# Mutating a minibinder against a SpoVT-AbrB domain-containing protein

The target is a SpoVT-AbrB domain-containing protein from Verrucomicrobiales.

Target sequence: MIPQFKQYQGTFPYKTDSKNRVNVYPSWRPAQGEGISLMASVSEGVNILKVLTDEAVNYRLERIEKHATDPKEESRLKTKLKRHLRDASVNEQGKLLIPRDLAAHAGISPDSDVMLSAADSHFEIWNRAKYEEKFGTFAVPEIEDELGIF

Starting binder: SVSDAFIKLVMKFRKLARKYGIPAGSENAIFEMALSDNPNLRRELMALMGELREILEEFAKLSKEELRKELEKVEFDMSILSEIEGDDDDDQ

The two are predicted to dock like this:
Amino acid sequence: MIPQFKQYQGTFPYKTDSKNRVNVYPSWRPAQGEGISLMASVSEGVNILKVLTDEAVNYRLERIEKHATDPKEESRLKTKLKRHLRDASVNEQGKLLIPRDLAAHAGISPDSDVMLSAADSHFEIWNRAKYEEKFGTFAVPEIEDELGIF
Amino acid sequence: SVSDAFIKLVMKFRKLARKYGIPAGSENAIFEMALSDNPNLRRELMALMGELREILEEFAKLSKEELRKELEKVEFDMSILSEIEGDDDDDQ
């Protein structure tokens, strides 16, 4: 049975600050006492970061335990997962610090544009240009402006 | 569950590919194994194909609603496995 993870919906453009921190959409921020992790990953052939709750990380560990063919494979898979994880937090201003190595993986630099995108059990942080190259923009503010009220 | 058995079988296929130096994350890994001249690889592959046939027969016994739920579980778990496996072994 798939657990009921936090519901993520939508995409949100943000900009990193000079310290490579990014605002997290308010409803996607961890609850008090809930831990999160950053994970270096790939989505649609693009290097990205995933932001996972402890629940999402623990579920991955449980699936490894259930599906590993033997204890040696279980250990190998858990090590691979943990190698790509980094403990993270969202501060009181709602900002998430992206460590240098993870930022380099995802092509994210200080004062640069990113896209936060929903997924099934987590959200993702993309270099915005790469995201738009793959999916385009979902919002249509130019259409709204051109149509006006009439 | 049938979805759990299927995912475990996927892990067996990936382990077999790695054992014989075939990139486990390749879209064509099963093809490469099937076309191999190595008799040991072919024998092990045939055993796994037998397991696959049995699992597909179990899927065929499910109602449409049950099948949809099991395939949803497969899709989710396959995405997790791809997340974990895609980075390490294939680019040697």

All structures and binding effects described here are computed predictions, and none comes from a measurement.

## Step 1: I7V and R18S

Relative to the starting binder, our first reference, I7V and R18S leave the predicted association with the target about the same. Both lie in binder helix 1. Valine is smaller than isoleucine but still packs against target H67. Binder R18 forms a salt bridge with target E73 while sitting near the like-charged target R76, and serine gives up both interactions. The attraction and repulsion may roughly cancel. The reference stays unchanged.

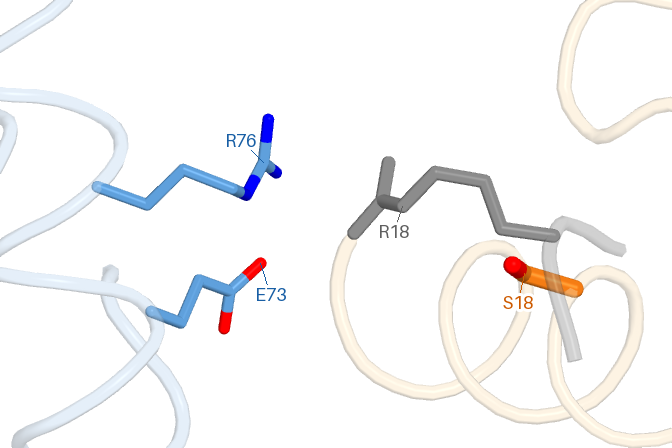
R18S near target E73 and R76, with the old side chain in gray, the new one in orange and target residues in blue. These views use one predicted model apiece and draw its polar contacts as dashes; some don't hold up in repeat predictions, and the text doesn't count them.

## Step 2: M11D, K12Q, K73I and E85Y

The complex bearing M11D, K12Q, K73I and E85Y is likely far looser than the reference. No reliable binding mode emerges, so we can only reason from the old contacts. In binder helix 1, M11 packs against target H67 and L77, and K12 grazes target T69. In helix 4, K73 brushes the target's N-terminus, while E85 forms salt bridges with target R76 and K80. Putting a charge on a packing position and removing those bridges could both be costly, but their effects cannot be separated. We discard the set.

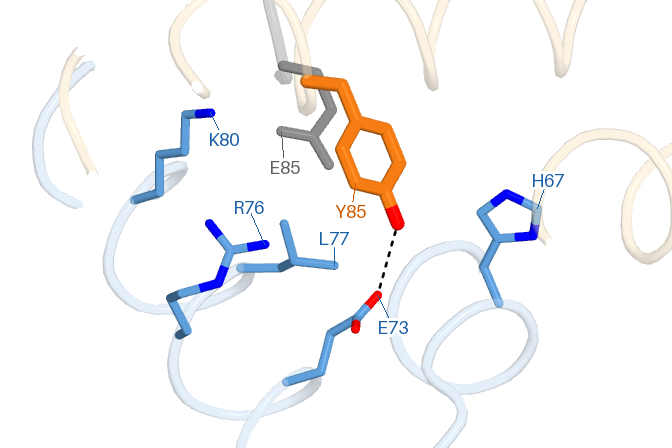
E85Y with target H67, E73, R76, L77 and K80.

## Step 3: R18S, I84N, D87Y and D88N

If we introduce R18S, I84N, D87Y and D88N, we see looser predicted binding. In binder helix 4, I84 rests on a hydrophobic patch of target I64, L77 and L81. The polar asparagine leaves it for target K80 and H84. In the binder's tail, Y87 gains a hydrogen bond to the backbone of target A40 and packs on nearby residues, whereas N88 makes only glancing contacts. S18 again has no steady partner.

Since R18S was tolerated in step 1, losing the hydrophobic packing is a plausible cause, though an untested one. New contacts alone do not guarantee a better design, and we keep the reference.

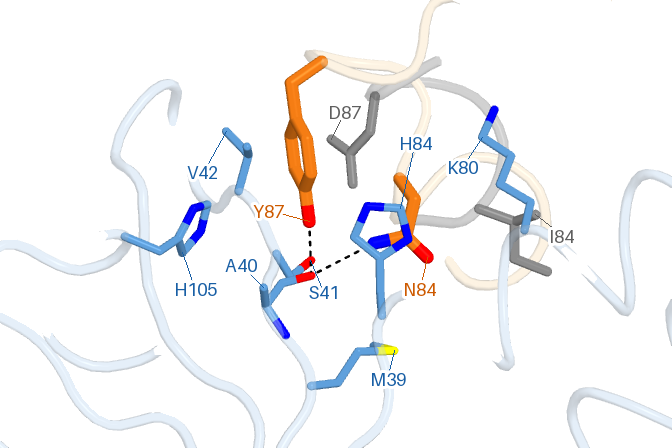
I84N and D87Y with target M39, A40, S41, V42, K80, H84 and H105.

## Step 4: D4G and E72F

D4G and E72F together likely make a poorer binder than the reference. Near the start of binder helix 1, D4 forms salt bridges with target R63 and K66 and packs on K66 and H67. Glycine offers no side chain to this basic patch and tends to destabilize helices. In helix 4, binder E72 only skims target I2, and phenylalanine finds no lasting contact. The lost charge pairing may explain the result, although neither mutation is tested alone. Both are dropped.

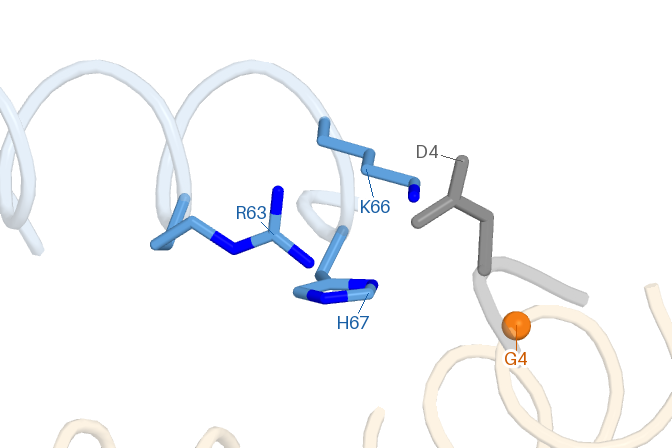
D4G with target R63, K66 and H67.

## Step 5: L81M

If L81M is made, binding to the target is likely to be better. Binder L81, in helix 4, has no consistent target contact. Methionine, longer and unbranched, packs against R63, I64 and H67 on a target helix. Binder D77 also gains a hydrogen bond to target Y59 and packs on R63, while binder M11 loses touch with target L77.

This is a single mutation, so the gain belongs to it, probably because a flexible nonpolar chain reaches surface that leucine leaves unused. The L81M design becomes the reference.

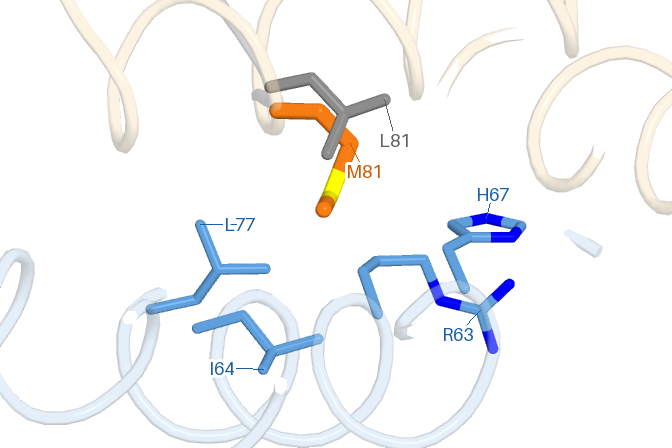
L81M with target R63, I64, H67 and L77.

## Step 6: K73M

Relative to the reference, K73M does not appreciably alter the predicted association. Binder K73, in helix 4, now packs on target M1 and I2, and methionine does the same. Lysine's hydrocarbon stem apparently serves as well as a fully nonpolar chain here, with its charge mattering little. We retain K73.

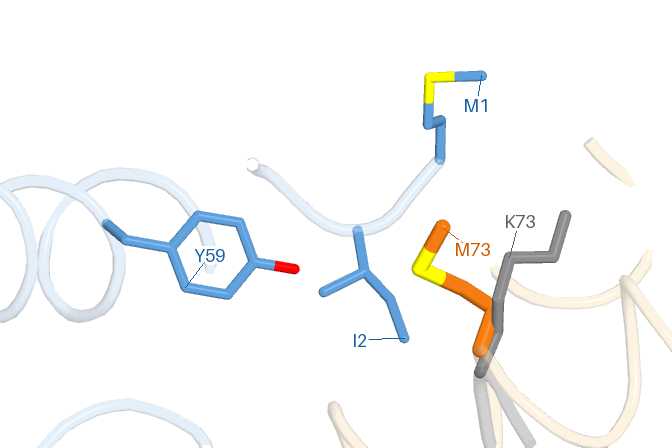
K73M with target M1, I2 and Y59.

## Step 7: M11K, F76Y, M81D and E85D

With M11K, F76Y, M81D and E85D, the complex is likely much looser than the reference, and the binder cannot be placed with confidence. In the reference, binder M11 and M81 both pack on target H67, and M81 also covers I64. Making both charged could impose a heavy cost for shedding water. Tyrosine adds a hydroxyl where binder F76 meets target I2, F5 and Y59, and aspartate shortens the acid that pairs with target R76. Any of these may contribute, and none is kept.

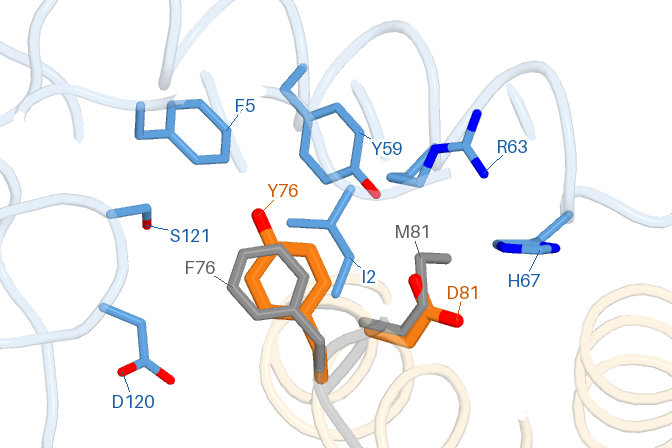
F76Y and M81D laid onto the earlier design's pose, with target I2, F5, Y59, R63, H67, D120 and S121.

## Step 8: D4H and E72F

If we introduce D4H and E72F, we expect looser binding. Binder H4 still packs on target K66, but it loses aspartate's salt bridge to that lysine and its contact with H67. This time binder F72 does pack on target I2.

As in step 4, the acid at position 4 is gone, which suggests that its charge matters. However, both steps include E72F, and both lose the contact between binder F76 and target S121, so the phenylalanine could also be responsible. The reference stands.

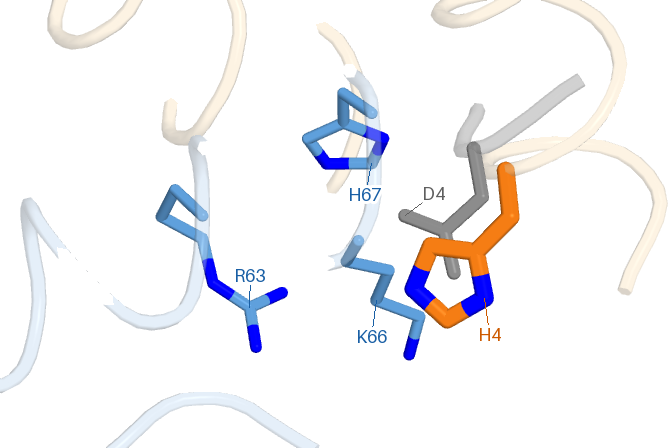
D4H with target R63, K66 and H67.

## Step 9: M11E and R18I

M11E and R18I in helix 1 likely give a far poorer binder than the reference, with no dependable bound structure. Glutamate places a charge where binder M11 packs on target H67, and isoleucine cannot keep the salt bridge from binder R18 to target E73. That bridge was dispensable in step 1, which points toward M11E, although isoleucine need not behave like serine. We reject the pair.

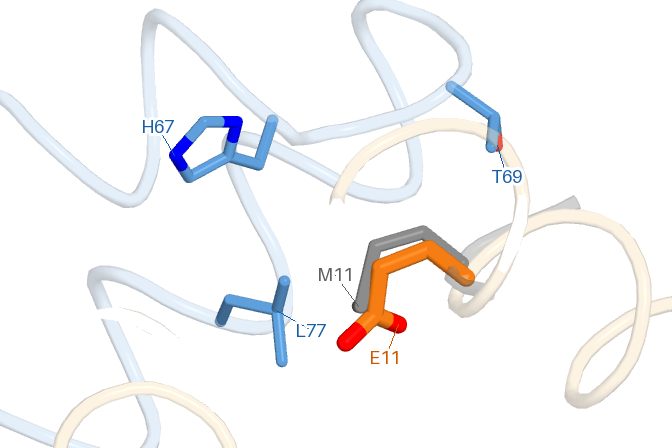
M11E with target H67, T69 and L77.

## Step 10: I7S and E83M

If I7S and E83M are made, binding is likely to be much poorer. In binder helix 4, E83 packs on M39 and K50 in the target's strands and forms salt bridges with target K50 and R60. Methionine preserves only the M39 contact. Binder S7 still touches target H67, though with a small polar side chain. Elsewhere, binder F76 loses target D120 and S121, and binder D77 loses its hydrogen bond to target Y59.

Leaving the basic pair without an acidic partner is a reasonable explanation, but I7S may share the cost. Neither mutation is carried forward.

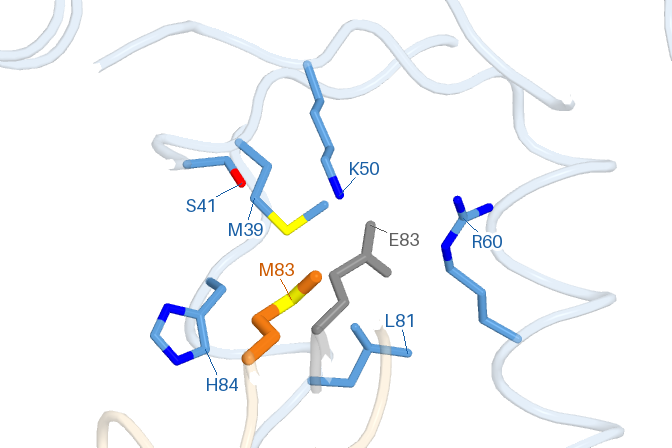
E83M with target M39, S41, K50, R60, L81 and H84.

## Step 11: D4Y, K15N, I84D and E85Y

Relative to the reference, D4Y, K15N, I84D and E85Y greatly weaken the predicted association, leaving the binder's position uncertain. The mutations remove the charges behind salt bridges from binder D4 to target K66, binder K15 to target D70, and binder E85 to target R76. I84D also puts a carboxylate in place of the side chain covering target I64, L77 and L81. With so much disturbed, we cannot single out a cause, and the set is discarded.

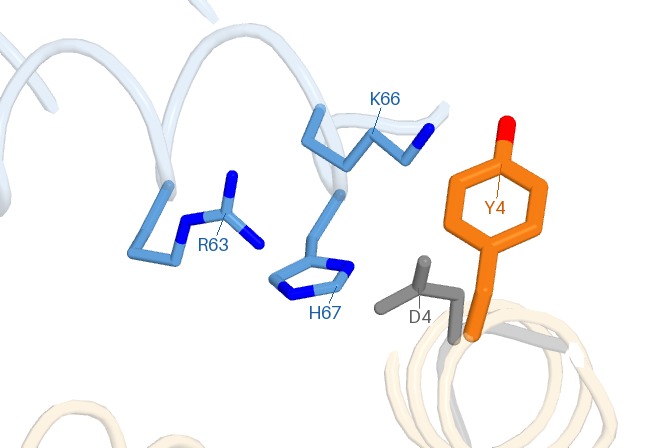
D4Y laid onto the earlier design's pose, with target R63, K66 and H67.

## Step 12: F76L

The complex bearing F76L is likely about as tight as the reference. In binder helix 4, F76 packs on target I2, F5, Y59, D120 and S121. Leucine retains only I2 and Y59. Binder D77 loses its hydrogen bond to target Y59, while tail residues D88 and D91 gain salt bridges with target K80. Either the retained packing suffices or the tail compensates, so an aromatic ring seems optional. F76 stays in the reference.

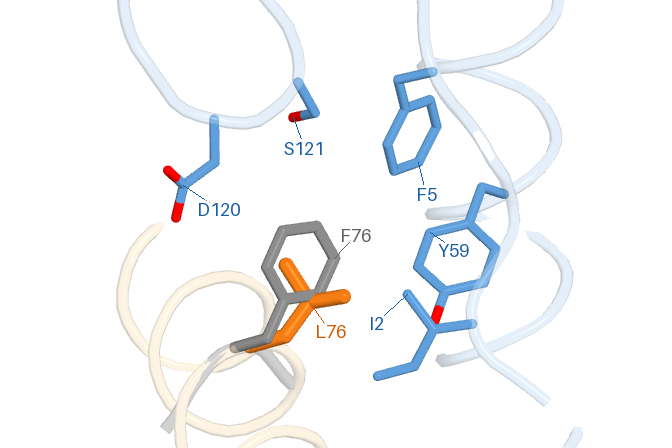
F76L with target I2, F5, Y59, D120 and S121.

## Step 13: I7V and K73Q

If we introduce I7V and K73Q, the prediction is tighter binding. Binder V7 packs on target H67 as isoleucine does. Binder Q73 keeps the packing on target M1 and adds hydrogen bonds to the backbone of M1 and I2 and to target Y59.

An amide can both donate and accept hydrogen bonds, which suits an exposed stretch of backbone. That would fit the lack of gain from methionine in step 6, but neither mutation is tested alone, so the credit remains shared. Both enter the reference.

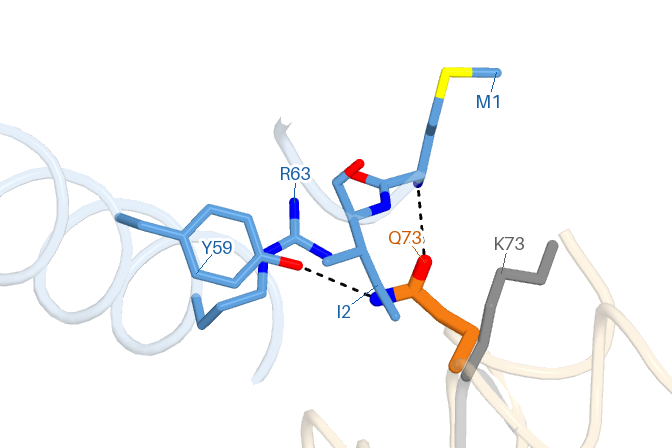
K73Q with target M1, I2, Y59 and R63.

## Step 14: M11Y, R18N, D77Y and M81F

M11Y, R18N, D77Y and M81F likely yield a much poorer binder than the reference, and no convincing complex is modelled. In the reference, binder D77 forms hydrogen bonds with target Y59 and H67 and a salt bridge with R63. Binder M11 and M81 also touch H67, so the mutations bring several rigid rings to one small area. Crowding and the lost acid are both possible causes, and R18N also removes the bridge to target E73. We keep none of them.

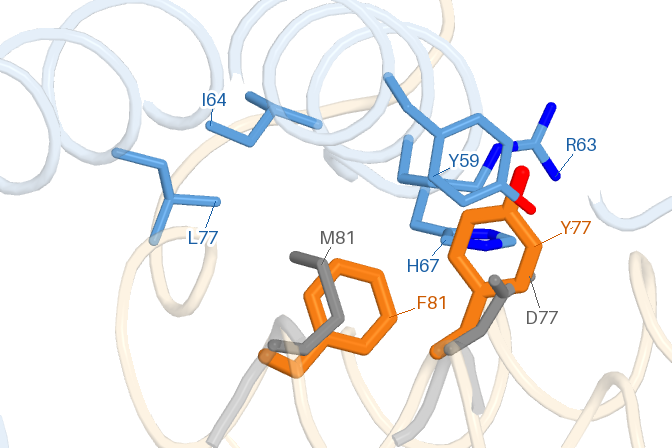
D77Y and M81F laid onto the earlier design's pose, with target Y59, R63, I64, H67 and L77.

## Step 15: E54G, S63P, E85T and D87G

If E54G, S63P, E85T and D87G are made, binding is likely to be better. Binder positions 54, in helix 3, and 63, in a loop, have no steady target contact before or after. Binder T85 gives up glutamate's salt bridge to target R76 and its packing on L77, but keeps the backbone hydrogen bond to K80. Binder G87, like the aspartate, only grazes target K80.

Elsewhere, binder K15 gains packing on target T69, and binder I80 and M81 on target R63. The mutated residues' own contacts do not explain the gain, which may reflect a subtle repositioning. All four mutations are kept.

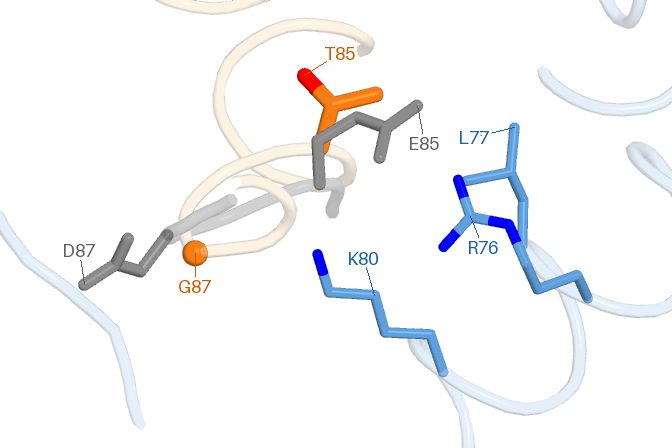
E85T and D87G with target R76, L77 and K80.

## The resulting design

The best design overall carries I7V, E54G, S63P, K73Q, L81M, E85T and D87G. It is predicted to bind far better than the starting binder, with a confidently modelled interface.

Final sequence: SVSDAFVKLVMKFRKLARKYGIPAGSENAIFEMALSDNPNLRRELMALMGELRGILEEFAKLPKEELRKELEQVEFDMSIMSEITGGDDDDQ

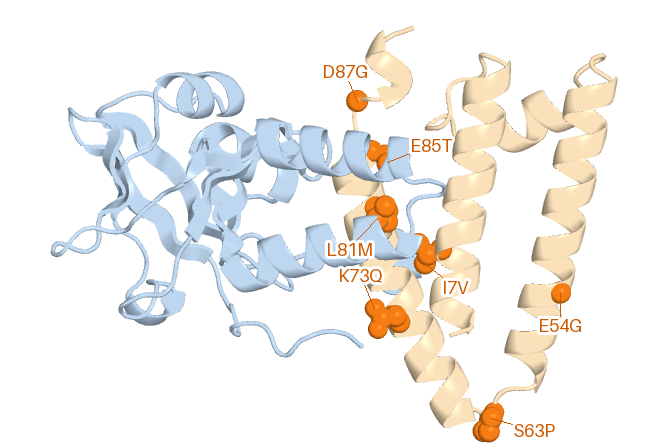
The whole final complex, with the target in pale blue, the binder in pale orange and side chains that differ from the start as orange spheres.

## What the target wants from a binder

The predictions favor nonpolar side chains from binder helices 1 and 4 against the target's helical surface. Binder V7, M11 and M81 gather around target H67, I80 lies on target Y59, R60 and R63, and I84 covers target I64 and L77. Methionine at 81 is the only gain traced to a single mutation. Position 76 accepts phenylalanine or leucine against target I2 and Y59.

Around this packing, the favored designs match the target's charges and polar groups. Binder D4 and D77 pair with target R63, E83 with target K50 and R60, and K15 with target D70. Glutamine at 73 hydrogen bonds to the target's N-terminal backbone and Y59. Arginine at 18 and the acid at 85 appear dispensable, and in the final design binder D88 pairs with target R76 and K80.

The predictions argue against charges at binder positions 11, 81 and 84, removing the acids at 4, 77 and 83, and crowding rings around target H67. These cautions are inferences, since each comes from mutations made in combination.